# A minibinder on the helical face of a hemerythrin-like protein

The binder covered a mostly helical surface of its target, a hemerythrin-like domain-containing protein from Flavobacteriales. On that surface, a tryptophan, a phenylalanine and a leucine formed a hydrophobic patch, bordered by a histidine and by both acidic and basic side chains. All structures and outcomes here were predicted by a model, and none has been tested experimentally.

The target sequence: MELAVEIPQTKLAHLTYSVGLNLNEACVRHHKTLFFCWNIRAGIDKGVDLQRIVDYVNWYGQEILFKKFEIEEHFLFTLLDEDHYLVRRALKEHRRLKRLFKIDVKNPMKSLIYIEEELDLHIRFEEKQMFPEFEKNATQKKLKVIKEQFNTLLTNTDWKDQFWL

The starting minibinder, 86 residues long: MKITVKELKKILKKAAELLDKASSKKEKYKVFMKLVDELKEKGANYDAEALFQIFLLLDEASDDDIVEFSDEELKKIEEIAKEINK

Structure prediction before any mutation:
């Protein structure tokens, strides 16, 4: 018997497209990033050797997150004027997060806590404010190009040390 | 050791009830940790990322919300159920 999770229906298009480019792409990338944030917190709470968490964070930054930021900056943020408040906020948050990922060797715990908290907030800002506005300003043709760029991220997600388990 | 679909529904319903009472992100993370620990204690083998995706849906959706799952998401949910029953 297959597990069936009963999920109430509000509006098919509402949930699918309110999370950005569409539920499949946006939810896959966003739940992965939110899961990354949770994994940091879980490792801290479980008292896992901080170096294991730092290694995970360095890997995620290099292989996933910073590539996501580049795709957003080159393809998504150009849908709005460069002075648009959402674009300026998103760019500011990207620069801040890149600095945080340069983890302080002398106090990695502080860096890890800030990363977990600030990245979670950034992803929720993208989901609830930024992506809906960008969708209003994009042709279907442009959205398809952006989707293809994000799909390159889905093929490089294997991390072996699951310390959060 | 295997867990039945009935037991899984019970565990997920309990998690949803705890999420309704959670007022902070820290409290919500503790609910997910409890869910993971309970499945692990029962010997369930699961995809933690897929389980977290379901957890996020439970946390963010109201009872009246409608959610469409892609074929890929449905496959992941089925894989969790199969692994739990192994």

From binder helix 3, Tyr29, Phe32 and Met33 gathered around target Trp38, while Lys25 paired with target Glu116. From helix 4, Phe52 lay against target Leu34, Phe35 and Trp38, and Glu49 and Glu60 formed salt bridges with target Lys32 and Arg124, respectively. Each design was made by mutating the current lead, meaning the best binder up to that point.

## Helix 3 and the loop after helix 4

The first design combined K26R with D64Y and gave a predicted gain. Neither original residue had held a steady contact with the target. Arg26, on helix 3, now rested against target Arg41, and Tyr64, in the loop, lay against target Lys11. Arginines can stack despite their like charges, and an aromatic ring suits the hydrocarbon stem of lysine, so either mutation may have helped. The binder shifted, adding packing between its Glu49 and target Lys32 but breaking the salt bridge from its Glu60 to target Arg124. This design became the current lead.

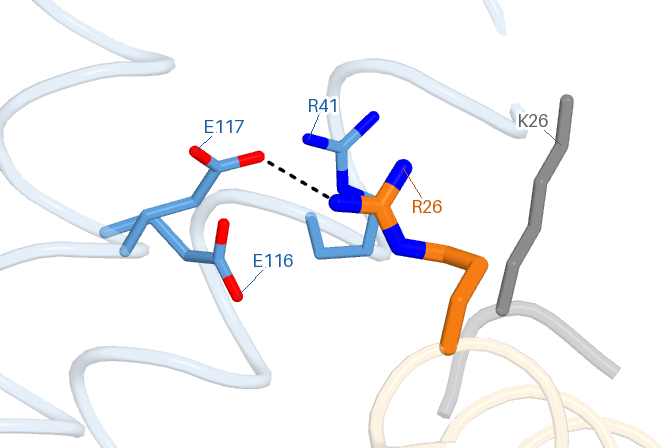
K26R beside target Arg41, Glu116 and Glu117, with the old side chain in gray, the new one in orange and target residues in blue. Here and below, any dashes link polar atoms that lie close in one sampled model; only those that persist from model to model count as bonds in the text.

## Along helix 4

F52I with E73Y made the binder less likely to bind, by the model. Phe52 had spanned target Leu34, Phe35 and Trp38, whereas Ile52 reached Lys32 and Phe35. The binder moved, and its Phe55 took up contact with target Leu34 and Trp38. On helix 5, Tyr73 settled against target Leu12, which Glu73 had only grazed. Losing the broad ring at position 52 was a plausible cause, though the paired mutations left this uncertain.

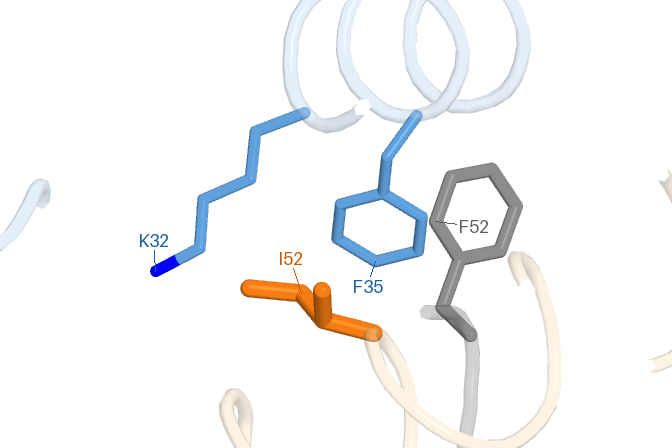
F52I with target Lys32 and Phe35, the old binder superimposed on the new pose.

L57I alone was expected to reduce affinity. Binder Leu57 had touched target Leu15, but Ile57 found no lasting partner in the shifted pose. Isoleucine branches closer to the backbone than leucine, which may have suited this helical site less well.

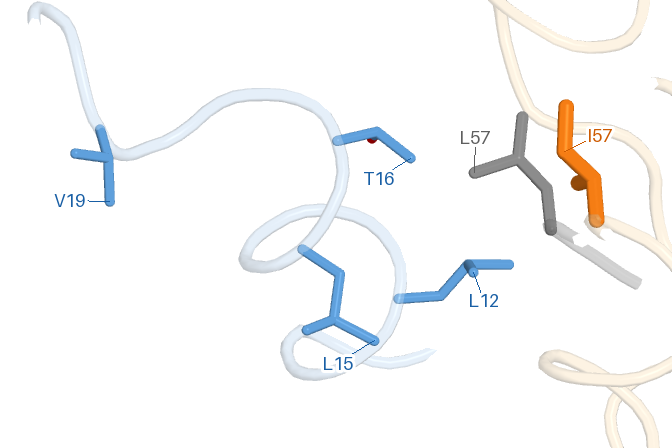
L57I near target Leu12, Leu15, Thr16 and Val19.

A48V left predicted binding about the same and was not kept. Val48 retained alanine's contact with target Phe35 and also reached Leu165. Meanwhile the pose shifted, and binder Glu49 and Leu57 lost their packing against target Lys32 and Leu15, respectively. The added and lost contacts may have offset one another.

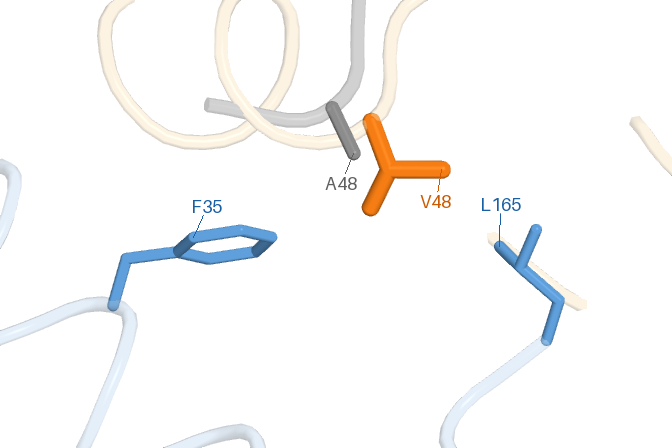
A48V with target Phe35 and Leu165.

## Helix 3 across target Trp38 and Arg41

Together, M33S and K40L brought a large predicted loss. Binder Met33 had stretched across target Trp38, Ala42 and Asp45, and binder Lys40 had leaned on target Leu165. The model could not place the variant reliably, so its contacts were unknown. Serine was probably too short and polar to replace methionine over the tryptophan, but K40L could also have contributed.

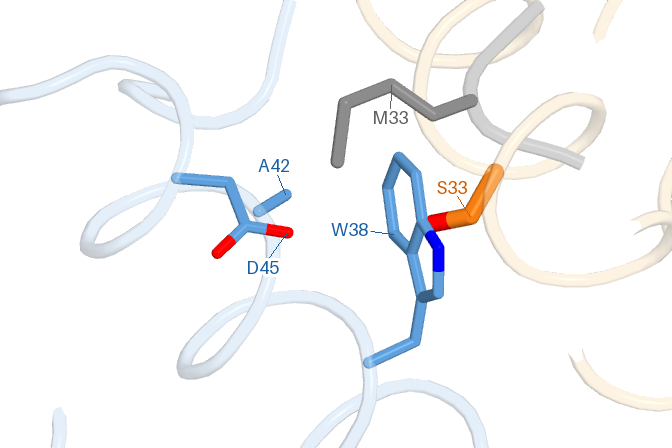
M33S with target Trp38, Ala42 and Asp45, the variant placed in the earlier design's pose.

By the model, a design carrying R26N and I80R was less likely to bind. The shorter Asn26 scarcely reached target Arg41, against which Arg26 had packed. On helix 5, Arg80 failed to keep the contact that Ile80 had made with target Thr16. Both mutations removed packing, and easing the like-charge pairing at position 26 apparently did not compensate.

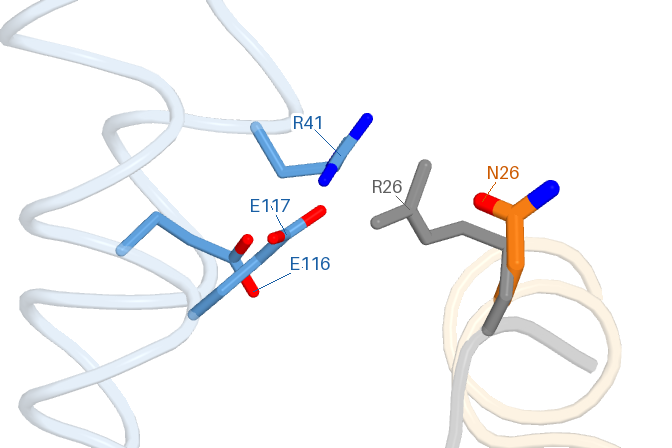
R26N near target Arg41, Glu116 and Glu117.

Pairing Y29H with L57M produced a predicted loss. Binder Tyr29 had packed against target Trp38 and Arg41, with a backbone hydrogen bond to Trp38 and a hydrogen bond to Asp120. His29 kept the packing and touched target Ala42 but made neither bond, perhaps because the smaller ring had less reach and sat differently. Met57 also lost touch with target Leu15, so the cost could not be assigned to one site.

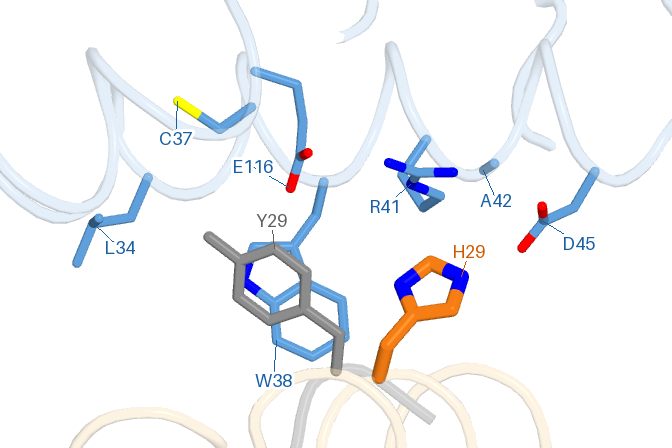
Y29H among target residues including Trp38, Arg41 and Ala42.

## Helix 4 and the segments beyond it

The loop mutation D65L was expected to reduce affinity. Neither Asp65 nor Leu65 held a consistent contact with the target, so the contacts did not explain the result. The pose shifted, possibly because aspartate had favored a particular loop shape.

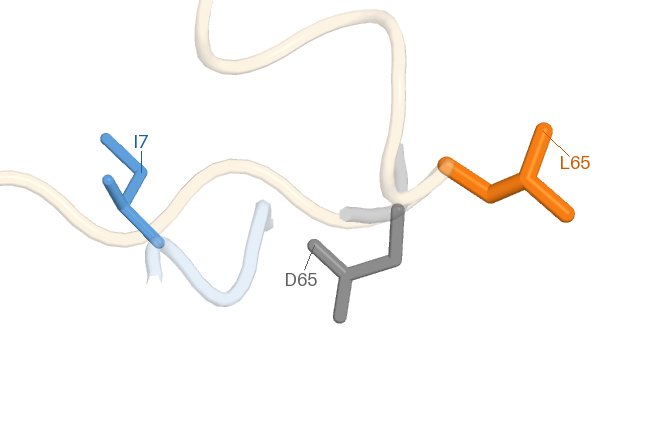
D65L shown with target Ile7.

L57V and I77M together lowered the modelled likelihood of binding. Val57 fell short of target Leu15, and binder position 77 had no steady partner before or after. Binder Glu49 also lost its packing against target Lys32. Isoleucine, methionine and valine at position 57 had now all appeared in poorer designs, suggesting a preference for leucine's shape, although only isoleucine was tested alone.

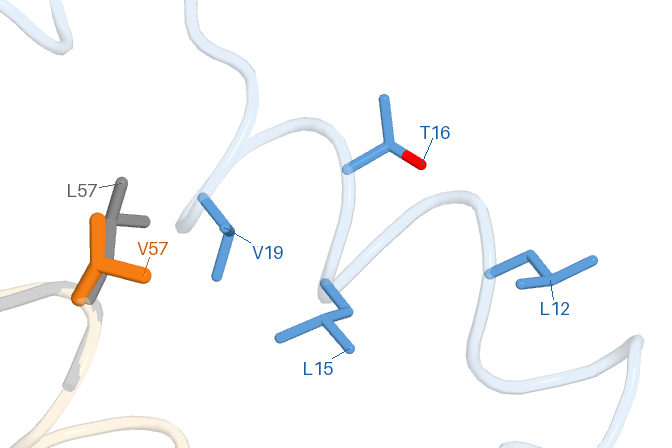
L57V near target Leu12, Leu15, Thr16 and Val19.

With E49K and Y64F, the predicted loss was large. Binder Glu49 had hydrogen-bonded to target His31 and formed a salt bridge with Lys32, while packing against both and Phe35. Binder Tyr64 had rested on target Lys11. No dependable pose emerged for the variant. Placing a positive charge beside target Lys32 seemed a likelier cause than removing the tyrosine hydroxyl, but the two were not separated.

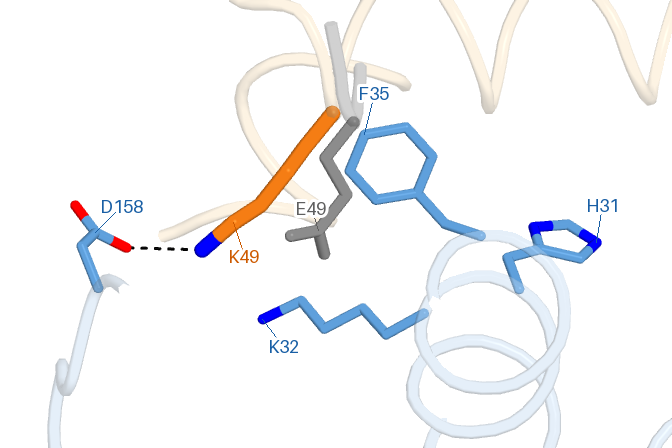
E49K with target His31, Lys32, Phe35 and Asp158.

F52Y by itself made the design far less likely to bind, by the model. Phe52 had nestled among target Leu34, Phe35 and Trp38, and with tyrosine there the binder's placement became uncertain. The only difference was a hydroxyl group, which needs both room and a hydrogen-bond partner when buried. This hydrophobic site probably could not accommodate it.

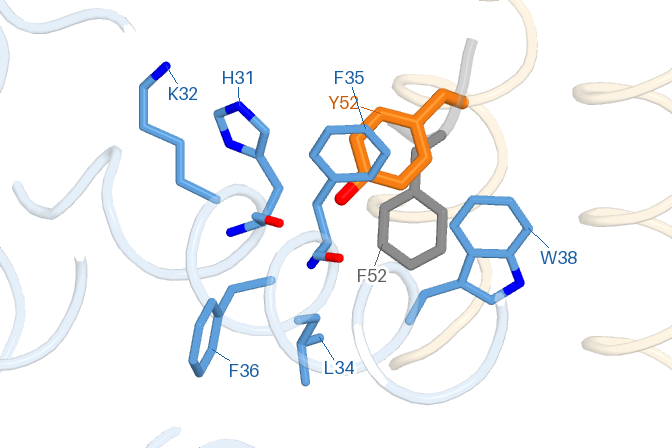
F52Y among target residues including Leu34, Phe35 and Trp38, the variant placed in the earlier design's pose.

E73Q, on helix 5, gave a large predicted gain. Glu73 had only brushed target Leu12, and Gln73 had no steady target contact, so local contacts did not account for the change. The binder shifted, restoring the salt bridge between its Glu60 and target Arg124 while its Leu57 left target Leu15. Replacing the acid with a neutral amide of similar size may have favored this pose indirectly. The design became the current lead, carrying K26R, D64Y and E73Q.

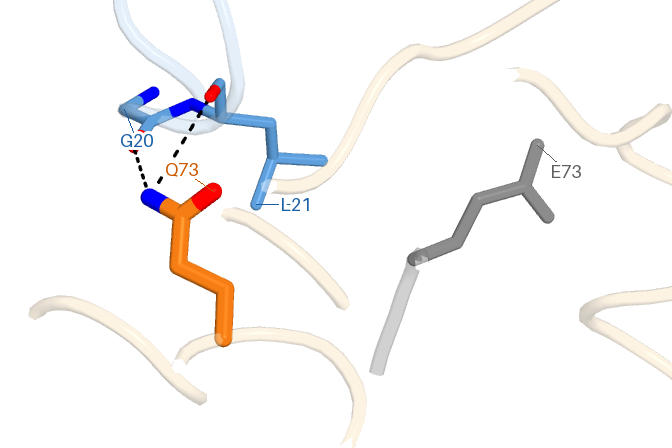
E73Q near target Gly20 and Leu21, the old binder superimposed on the new pose.

## The charged rim and the hydrophobic center

K25R combined with D65L was expected to reduce affinity sharply. Like Lys25, Arg25 formed salt bridges with target Glu116 and Asp120. Leu65 packed against target Lys11, which Asp65 had just skimmed, and binder Val67 gained contact with target Ile7. However, the shifted pose separated binder Glu60 from target Arg124. Since D65L had already been unfavorable alone, this result said little about arginine at position 25.

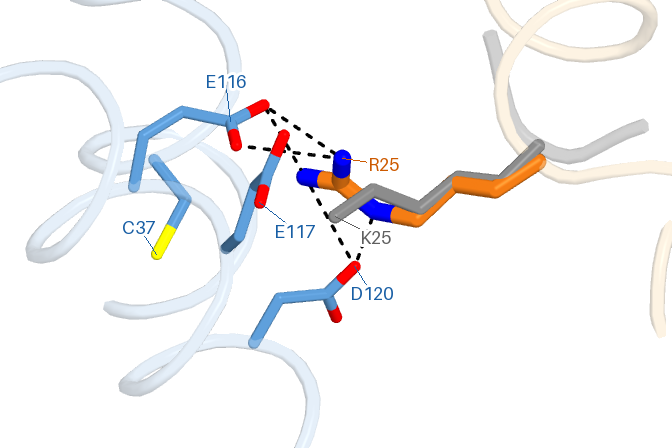
K25R with target Cys37, Glu116, Glu117 and Asp120.

Combining A48V with D65L led to a large predicted loss. Val48 again touched target Leu165 as well as Phe35, while Leu65, like the aspartate, hardly met target Lys11. Binder Arg26 gained a salt bridge to target Asp45, but binder Glu60 again lost its bridge to target Arg124. A48V had been neutral in the previous lead, making D65L the stronger suspect.

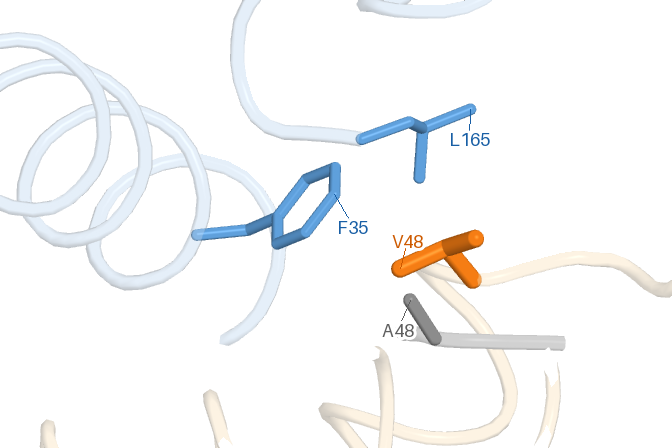
A48V beside target Phe35 and Leu165.

The model rated a design with Y29R and E68K much less likely to bind. Arg29 formed a salt bridge with target Glu116, but lacked tyrosine's contacts with target Trp38 and Asp120 and brought a positive charge close to Arg41. Lys68 lightly touched target Val5, Glu6 and Ile7, where Glu68 had made no steady contact. The binder adopted a different pose, suggesting that the new ion pair could not replace the anchoring ring and hydroxyl.

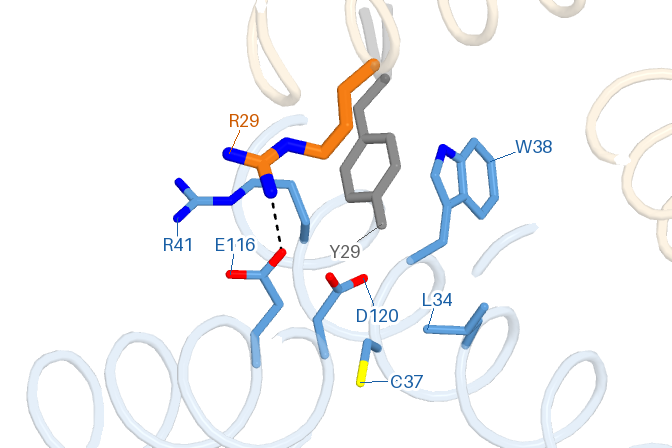
Y29R among target residues including Trp38, Arg41, Glu116 and Asp120.

For F52L with Q73W, predicted binding fell steeply. In a different pose, Leu52 touched target Lys32 and Phe35 and gave up Leu34 and Trp38, just as isoleucine had. Trp73, like the glutamine, found no regular partner. The result fitted a need for phenylalanine at position 52, although this design also discarded the favorable Gln73.

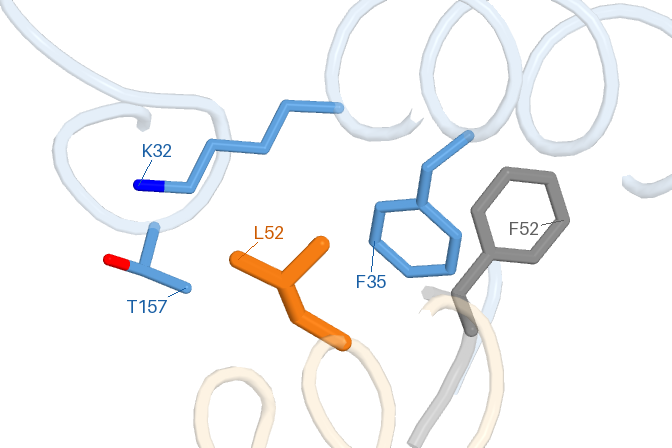
F52L with target Lys32, Phe35 and Thr157, the old binder superimposed on the new pose.

K25S and Q53L together were expected to reduce affinity greatly. Ser25 hydrogen-bonded to target Arg41 and Asp120 in place of lysine's salt bridges to Glu116 and Asp120. Leu53 still lay against target His31 but lacked glutamine's hydrogen bond. As the binder shifted, its Tyr29 traded hydrogen bonds with target Trp38 and Asp120 for ones with Asp45 and the Ala42 backbone, and its Met33 left target Trp38. The original polar contacts may have helped keep the central packing aligned.

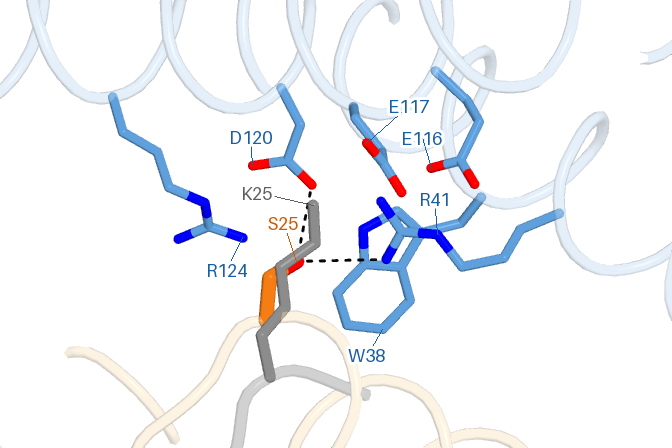
K25S among target residues including Arg41, Glu116 and Asp120.

## The interface as a whole

The best design overall carried K26R, D64Y and E73Q, and was far more likely to bind than the starting design, by the model.

Its sequence: MKITVKELKKILKKAAELLDKASSKREKYKVFMKLVDELKEKGANYDAEALFQIFLLLDEASDYDIVEFSDEQLKKIEEIAKEINK

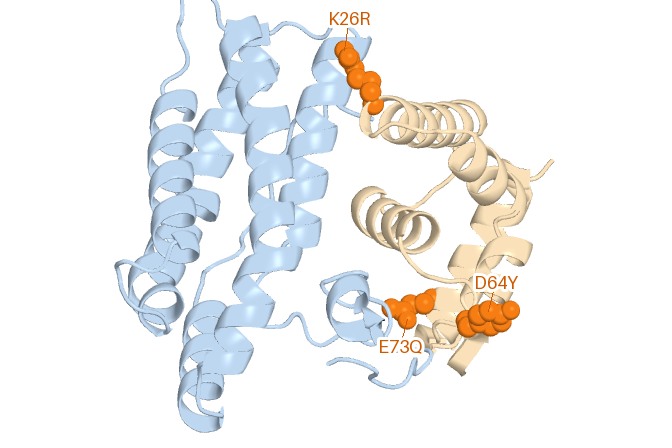
The final complex, with the target in pale blue, the binder in pale orange and the side chains changed by K26R, D64Y and E73Q as orange spheres.

The predictions favored hydrophobic cover for target Leu34, Phe35 and Trp38, supplied by binder helices 3 and 4. Binder position 52 did best as phenylalanine, supported by Phe32, Met33, Val36, Leu56 and a small residue at 48. At position 29, tyrosine offered both a ring for target Trp38 and Arg41 and a hydrogen bond to Asp120.

Around this center, the model favored complementary polar side chains on the binder: a positive residue at 25 for target Glu116 and Asp120, glutamine at 53 for target His31, and acids at 37, 49 and 60 for target Lys46, Lys32 and Arg124, respectively. It also favored binder Arg26 and Tyr64 as a pair, along with Leu57, Asp65 and especially Gln73, even though most of these made little direct contact in the final pose.

The clearest things to avoid, by the predictions, were a hydroxyl on the ring at 52, isoleucine at 57 and leucine at 65. Paired mutations also argued, less directly, against aliphatic residues at 52, replacing the tyrosine at 29, serine at 25 or 33, and a positive charge at 49.